# Fitting a nanobody to a helical face of an OmpH family protein

A helical surface that mixes hydrocarbon, aromatic rings and charged groups poses a chemical problem: a binder must cover the nonpolar parts while compensating any polar group that it cuts off from water. The target here, an OmpH family outer membrane protein from Bacteroidota, offers such a surface to a nanobody (VHH). All structures and binding effects described below are computed, with none measured by experiment.

Target sequence: MKPKILILISMFFMTAVSVQAQSKIGYINSLELLSYMPDIRRADSTLKLMADEMQKQYGFYVQEYQTKLDDYNTNVPTWSPEKKEATETDLLSMQERIANYEQSSQQKIEKKKQELYDPLVTRANEAIQAVGKEQNLICVIDASTGALIYAGEEMVNILPLVKQKLNIPQ

Starting nanobody: QVQLQESGGGLVQAGGSLRLSCAASGSIDSNYRLGWYRQAPGKQREFVAISVKKVPIYAGSVKGRFTISRDNAKNTVYLQMNSLEPEDTAVYYCNVRDFIDSYWGQGTQVTVSA

Structure prediction before any mutation:
């Protein structure tokens, strides 16, 4: 009875020692991970709806300007100096409105992208960190930054494990 | 995917002229706006010129001096810059975009000496 128990304990110690020997560096392409996340489609659709509304408003501004510019080019020789000056002032204001809308809409889209994707980035980072800890890795390098020029055989691609952590089908 | 490469920048004396070019690789459909932006050191990137459905729109500071144009056969956008002033000194960027997708070149330096 006693010798059989000692053999089993020795076998467990031998296996435990062999497991402790490895410390490795992981890597993952975080942009690729984000592309697999379920909420990415919802974020993309929300952004597309916002962009479509901006396109309609922008198109209205451009059409209004083009119509007034065409009227000016056709009819200005027949106008009073006062009407010519007022129309030129209006055309300048319309140009400025279009330029301002271009700049402000770019800023709004960039802000909206951050609002939609930052929670997904946070969730992805949390899953990466959890996998890194579970796998006893020294660190995890994000390949999407371009800093990882070469990954040797001892580097661990953790994308499959992170997808599993996030319940993403392989 | 669209890649953009600017050229034609350099050093010029005040009152001089430069023509910037932006060569595009890839297909640019009619929904994209074509534009030039600039950024002086320590300042925000600012609008210079855009072409919207062949209608050019200019920033007030460059109107009458700068002209945006396009050569469809070469898939190239131009910015003709005349009567240059020291305040025009900046890195000039080509941009092709709609409201979702935006493509930028690397920029070309324009330096206008007094």
């Amino acid at each position: 009875m006693k010798p059989k128990i000692l053999i089993l304990i020795s076998m467990f110690f031998m296996t435990a020692v062999s497991v402790q020997a490895q410390s490795k560096i992981g890597y993952i392409n975080s942009l690729e991970l984000l592309s697999y996340m379920p909420d990415i489609r919802r974020a993309d659709s929300t952004l597309k709806l916002m962009a479509d509304e901006m396109q309609k408003q922008y198109g209205f501004y451009v059409q209004e300007y083009q119509t007034k510019l065409d009227d000016y080019n056709t009819n200005v020789p027949t106008w009073s100096p006062e009407k010519k000056e007022a129309t030129e002032t209006d055309l300048l204001s319309m140009q400025e409105r279009i330029a301002n809308y271009e700049q402000s809409s770019q800023q709004k889209i960039e802000k909206k992208k951050q609002e939609l994707y930052d929670p997904l980035v946070t969730r992805a980072n949390e899953a990466i960190q959890a996998v890194g800890k579970e796998q006893n890795l020294i660190c995890v390098i994000d390949a999407s930054t371009g800093a990882l020029i070469y990954a040797g055989e001892e580097m661990v691609n953790i994308l499959p494990l992170v997808k599993q952590k996030l319940n993403i089908p392989q | 995917q669209v890649q953009l490469q600017e050229s034609g920048g350099g050093l010029v004396q005040a009152g001089g002229s430069l023509r910037l070019s932006c060569a595009a690789s890839g297909s640019i459909d009619s929904n994209y706006r074509l534009g030039w932006y600039r950024q002086a050191p320590g300042k925000q990137r600012e609008f210079v010129a855009i072409s919207v459905k062949k209608v050019p729109i200019y920033a007030g500071s460059v109107k009458g001096r700068f002209t945006i144009s396009r050569d469809n056969a070469k898939n190239t956008v131009y910015l003709q810059m005349n009567s240059l002033e020291p305040e025009d000194t900046a890195v000039y960027y080509c941009n092709v975009r709609d409201f979702i997708d935006s493509y930028w070149g690397q920029g070309t330096q324009v330096t206008v000496s007094a």

Residues are numbered sequentially along each chain, without an antibody numbering scheme. Initially, the binder's Arg33 (CDR1) and Arg97 (CDR3) form salt bridges with target Glu102. CDR2 lies against target Tyr58, Val62, Tyr65 and Ile98, among others, while CDR3 reaches toward target Ala51 and Lys113. Each variant is made from the running best, beginning with this design.

## Variant 1: R97W

The R97W variant's affinity for the target is estimated to be much higher than that of the starting design. In CDR3, Arg97 gives up its salt bridge with target Glu102 and its hydrogen bond to Gln106, and tryptophan instead lies against Glu102, Ser105 and Gln106.

Binder Phe99 loses some packing, but framework Tyr37 gains a hydrogen bond to target Glu102, and binder Asp101 pairs with target Lys113. A broad, rigid ring probably covers this stretch of helix better than a flexible charged chain. R97W is carried forward.

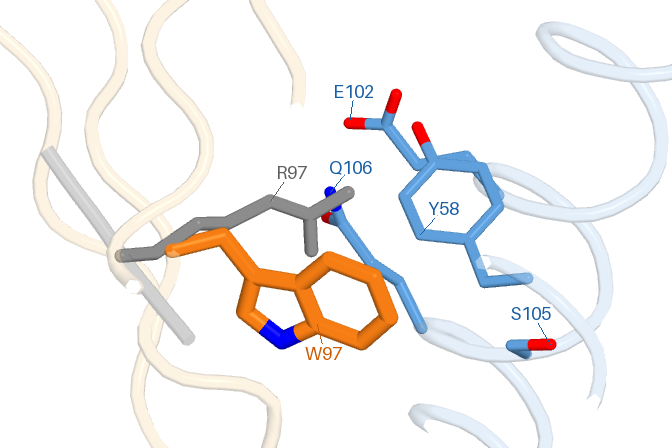
R97W beside target Glu102, Ser105 and Gln106, with the old side chain gray, the new one orange and target residues blue. Throughout, dashed lines are the polar contacts of just the one model drawn; the discussion ignores those that don't recur across predictions.

## Variant 2: R33V and I100L

For the binder carrying R33V and I100L, the predicted association is favored over the running best. Valine in CDR1 keeps the contact with target Tyr58 but abandons the remaining salt bridge to Glu102. In CDR3, Leu100 preserves the packing against target Ala51 and the backbone hydrogen bond to Lys113, and also reaches Leu47.

Binder Phe99 recovers its contacts with target Ala51 and Met54. Improved nonpolar fit may outweigh the lost charge pair, although neither replacement can be credited separately. Both are kept.

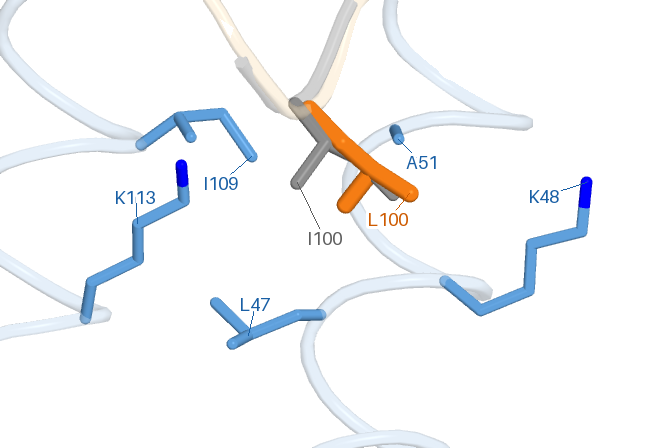
I100L near target Leu47, Ala51 and Lys113.

## Variant 3: N31Y and A59H

The binder bearing N31Y and A59H is predicted to stick to the target less well than the running best. Asn31 in CDR1 only grazes target Gln55, and tyrosine there finds no stable partner. His59 in CDR2 hydrogen bonds to target Gln95, where alanine makes no lasting contact.

However, the nanobody shifts. Its Tyr32 engages target Gln55, while its Phe47 and Ile50 leave target Ala99 and its Val55 leaves target Val62. The new polar contacts apparently fail to repay the lost packing, and the variant is dropped.

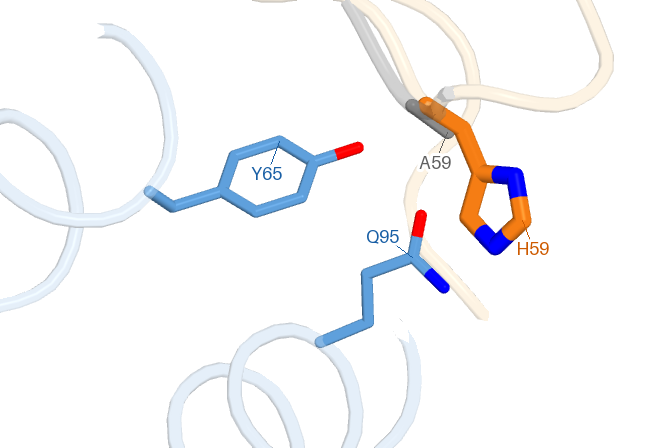
A59H near target Tyr65 and Gln95, with the old binder laid onto the new pose.

## Variant 4: V33T, I50T and P56Q

With V33T, I50T and P56Q, affinity is estimated to be higher than that of the running best. Thr33 touches target Glu102 as well as Tyr58. In CDR2, position 50 exchanges isoleucine's packing on target Ala99 for threonine's hydrogen bond to Glu102. Gln56, like the proline before it, merely brushes the target.

Framework Tyr37 and Arg45 gain contacts with target Gln103, and Tyr37 also hydrogen bonds to Gln106, though binder Trp97 loses touch with target Tyr58. Small hydroxyl-bearing side chains plausibly suit a partly covered carboxylate, but the gain belongs to the three replacements together. All are carried forward.

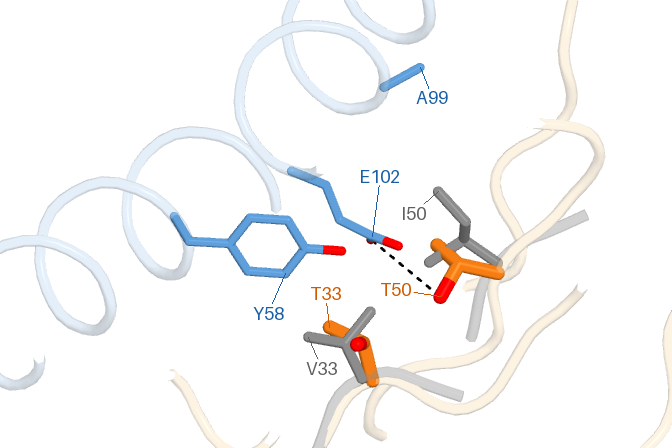
I50T and V33T among target Tyr58, Ala99 and Glu102.

## Variant 5: T33M

For the binder carrying T33M, the modelled association is strongly disfavored relative to the running best. Methionine still meets target Tyr58 but lacks threonine's contact with Glu102, and binder Tyr37 loses its hydrogen bond to that glutamate.

Valine also touches only target Tyr58 in an earlier, favored variant, so the missing direct contact is unlikely to be the whole explanation. The longer nonpolar chain may disturb the polar groups around Glu102. Thr33 stays.

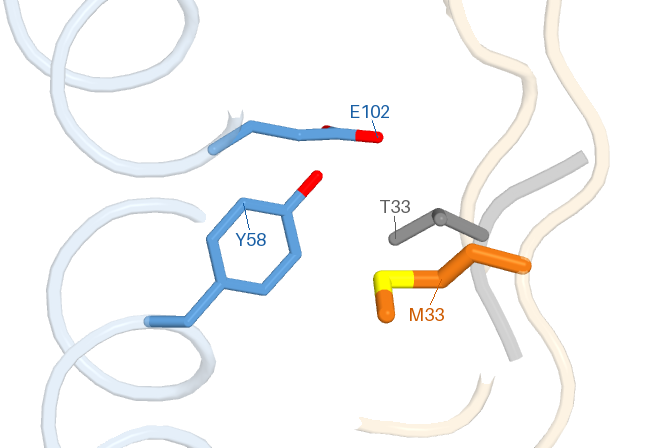
T33M beside target Tyr58 and Glu102.

## Variant 6: I57N, W97K and F99N

The binder bearing I57N, W97K and F99N is expected to stick far worse than the running best, and it cannot be placed reliably on the target. In the running best, Ile57 of CDR2 rests on target Tyr65, Gln95 and Ile98. Trp97 covers the helix around target Glu102, and Phe99 of CDR3 spans target Ala51, Met54, Gln55 and Tyr58.

Making all three polar probably removes too much hydrophobic surface, though their individual costs cannot be separated. None is kept.

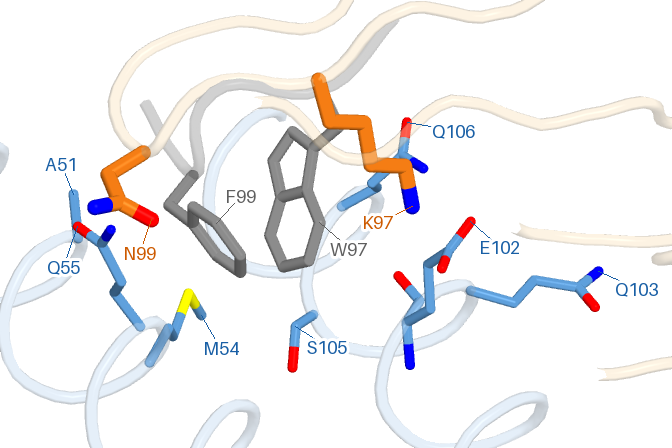
F99N and W97K near target Met54, Gln55, Glu102 and Gln106, with the variant laid onto the earlier design's pose.

## Variant 7: T50I, Q56G and W97G

The affinity of the T50I, Q56G and W97G variant is estimated to be much lower than that of the running best. Ile50 returns to target Ala99 and forfeits the hydrogen bond to Glu102, while Gly56 remains peripheral. Gly97 makes none of tryptophan's contacts.

Binder Phe99 picks up target Glu102 and Ser105, but binder Thr33 loses its packing. Since an earlier running best carries Ile50, removal of the indole ring is the likeliest main cause. The variant is discarded.

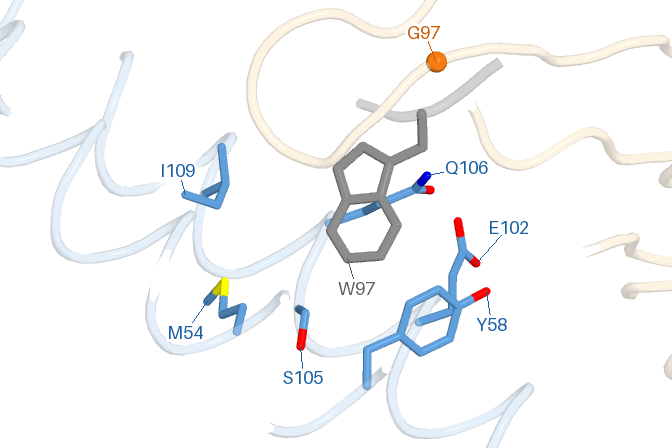
W97G facing target Glu102, Ser105 and Gln106.

## Variant 8: T50L, V52P and L100F

With T50L, V52P and L100F, the computed association is disfavored relative to the running best. Leu50 touches target Ala99 and Glu102 but cannot donate threonine's hydrogen bond. Pro52 in CDR2 retains valine's contacts with target Tyr58 and Val62. Phe100 keeps target Leu47 and the backbone bond to Lys113, but trades packing on Ala51 for packing on Lys113.

The framework also loses hydrogen bonds to target Gln103 and Gln106. Added nonpolar bulk seems a poor exchange for these polar interactions, and the running best stands.

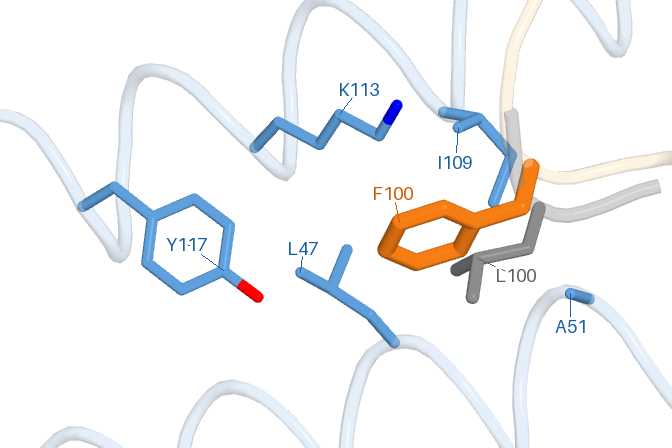
L100F among target Leu47, Ala51 and Lys113.

## Variant 9: T33Y, V55A and F99L

The binder bearing T33Y, V55A and F99L is predicted to stick much worse than the running best, with no dependable binding geometry. Tyrosine puts a large ring where Thr33 fits against target Tyr58 and Glu102. Alanine shortens Val55, the CDR2 residue that meets target Val62, Tyr65 and Gln66, and leucine removes the ring of Phe99.

Crowding at one position and lost coverage at the others could each contribute. These replacements are set aside.

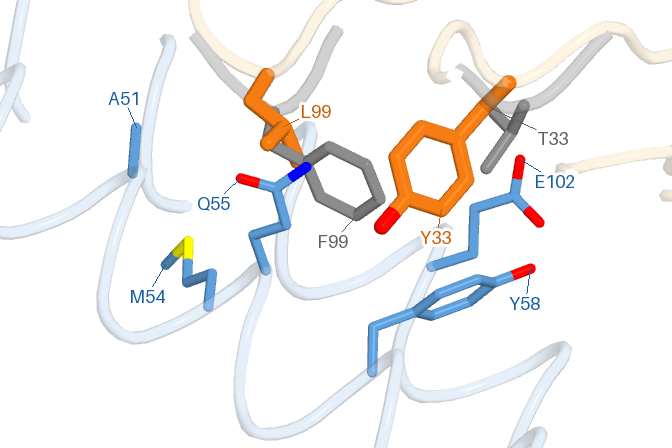
F99L and T33Y near target Ala51, Met54, Tyr58 and Glu102.

## Variant 10: T50M and F99L

The T50M and F99L variant's affinity is estimated to fall well below that of the running best. Met50 lies against target Ala99 and Glu102 without a hydrogen bond. Leu99 retains only target Gln55, losing Ala51, Met54 and Tyr58.

New contacts from binder Thr33 and Trp97 to target Tyr58 do not make up the difference. Leucine appears too small to span phenylalanine's patch, although the change at position 50 may share responsibility. Neither is kept.

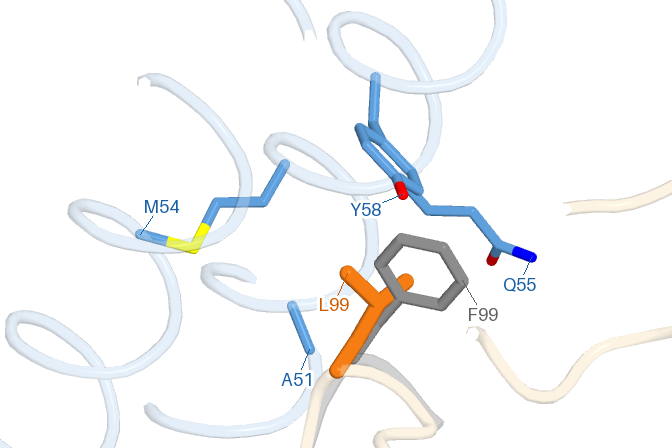
F99L facing target Ala51, Met54, Gln55 and Tyr58.

## Variant 11: Y58F

For the binder carrying Y58F, the predicted association is on par with the running best. The binder's own Tyr58, in CDR2, hydrogen bonds to target Gln95 through its backbone, and phenylalanine does the same. The hydroxyl therefore seems dispensable, but with no gain from removing it, tyrosine stays.

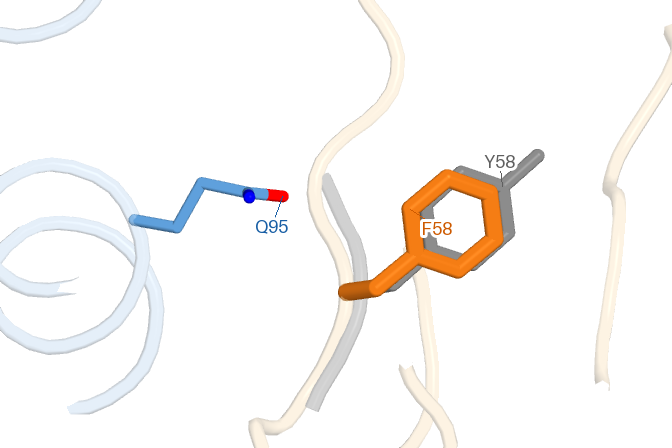
Binder Y58F beside target Gln95.

## Variant 12: Y58I

The binder bearing Y58I is expected to stick about as well as the running best. The backbone bond to target Gln95 survives even without an aromatic ring, suggesting that this binder position contributes mainly through its main chain. The running best is unchanged.

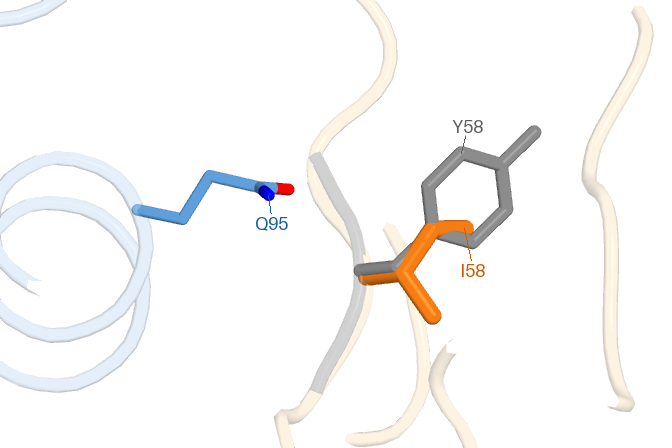
Binder Y58I beside target Gln95.

## Variant 13: I57L

The I57L variant's affinity is estimated to be lower than that of the running best. Leucine keeps target Gln95 and Ile98 but loses Tyr65. Binder Thr33 gains a hydrogen bond to target Glu102, while framework Tyr37 and Arg45 lose theirs to Glu102, Gln106 and Gln103.

Because the two side chains are isomers, shape is the likely cause: moving a branch may alter how the whole binder sits. Ile57 is retained.

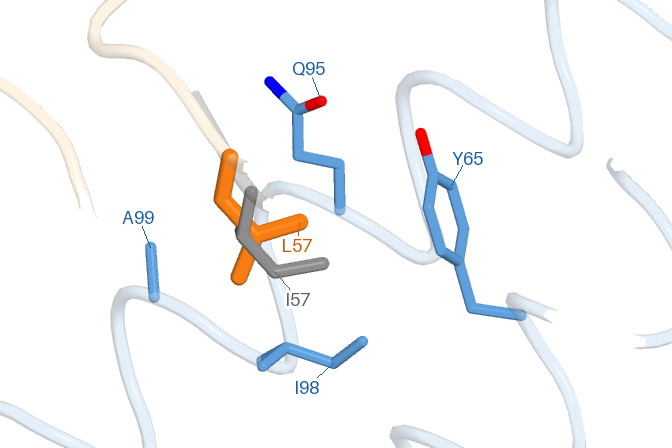
I57L among target Tyr65, Gln95 and Ile98.

## Variant 14: K54H

With K54H, the modelled association is comparable to that of the running best. Lys54 in CDR2 only skims target Gln66, and histidine makes no persistent contact. There is apparently little to lose at this edge of the interface, and lysine remains.

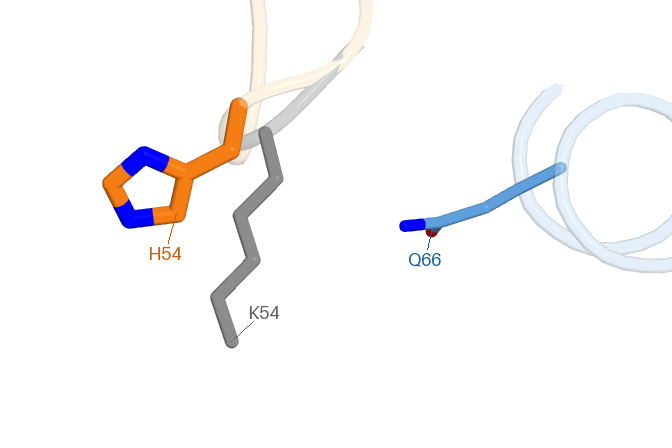
K54H near target Gln66.

## Variant 15: W97L

The binder bearing W97L is predicted to stick far worse than the running best, and its position on the target becomes uncertain. This single replacement shows that hydrophobic character alone is insufficient at position 97. Leucine presumably lacks the flat area with which tryptophan covers target Glu102, Ser105 and Gln106. Trp97 stays.

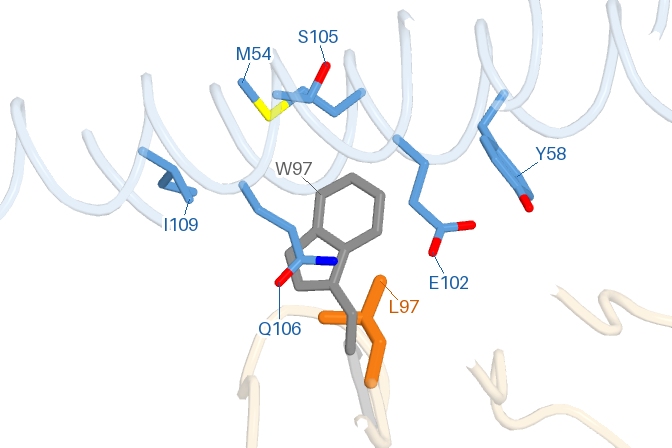
W97L near target Glu102, Ser105 and Gln106, with the variant laid onto the earlier design's pose.

## Variant 16: W97K and D101E

The W97K and D101E variant's affinity is estimated to be far lower than that of the running best. The binder moves, leaving Lys97 in only glancing contact with target Gln55 and forming no salt bridge to Glu102. Glu101 in CDR3 fails to keep aspartate's salt bridge with target Lys113.

Binder Thr33 and Tyr37 also leave target Glu102. Loss of the indole probably drives the rearrangement, so the result says little about D101E alone. Both replacements are rejected.

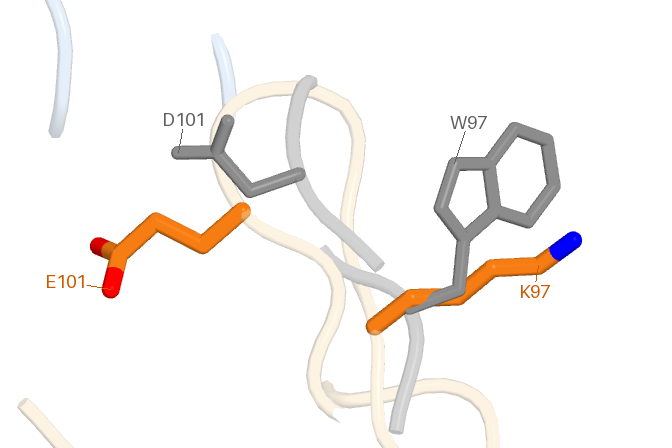
W97K and D101E, with the old binder laid onto the new pose and no target residue close enough to be drawn.

## What this target wants from a binder

The overall best is variant 4, which differs from the start by R33T, I50T, P56Q, R97W and I100L. Its interface is modelled with confidence, and it is predicted to bind far better than the starting design.

Final nanobody: QVQLQESGGGLVQAGGSLRLSCAASGSIDSNYTLGWYRQAPGKQREFVATSVKKVQIYAGSVKGRFTISRDNAKNTVYLQMNSLEPEDTAVYYCNVWDFLDSYWGQGTQVTVSA

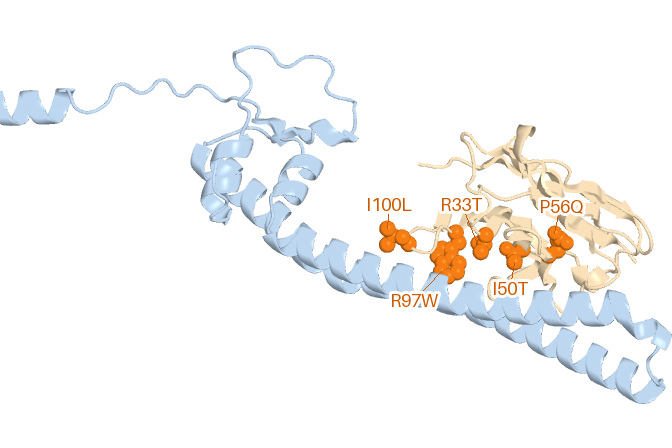
The final complex, with the target pale blue, the binder pale orange and side chains that differ from the start as orange spheres.

The predictions favor a broad aromatic side chain at binder position 97, where tryptophan has the clearest individual support. Beside it, Phe99 covers the target from Ala51 to Tyr58, Leu100 reaches target Leu47, and Asp101 pairs with target Lys113.

Around target Glu102, they favor compact, neutral polar groups: threonines at binder positions 33 and 50, supported by framework Tyr37. In CDR2, the branched side chains of Val52, Val55 and Ile57 cover target Tyr58, Val62, Tyr65 and Ile98, with isoleucine preferred to leucine at 57. Binder positions 54 and 58 tolerate the replacements tried.

The computed results argue against replacing Trp97 with a smaller or charged residue and against methionine at position 33. Less directly, since other replacements accompany them, they also disfavor shrinking Phe99, making position 50 nonpolar again, and adding edge contacts that displace the established packing.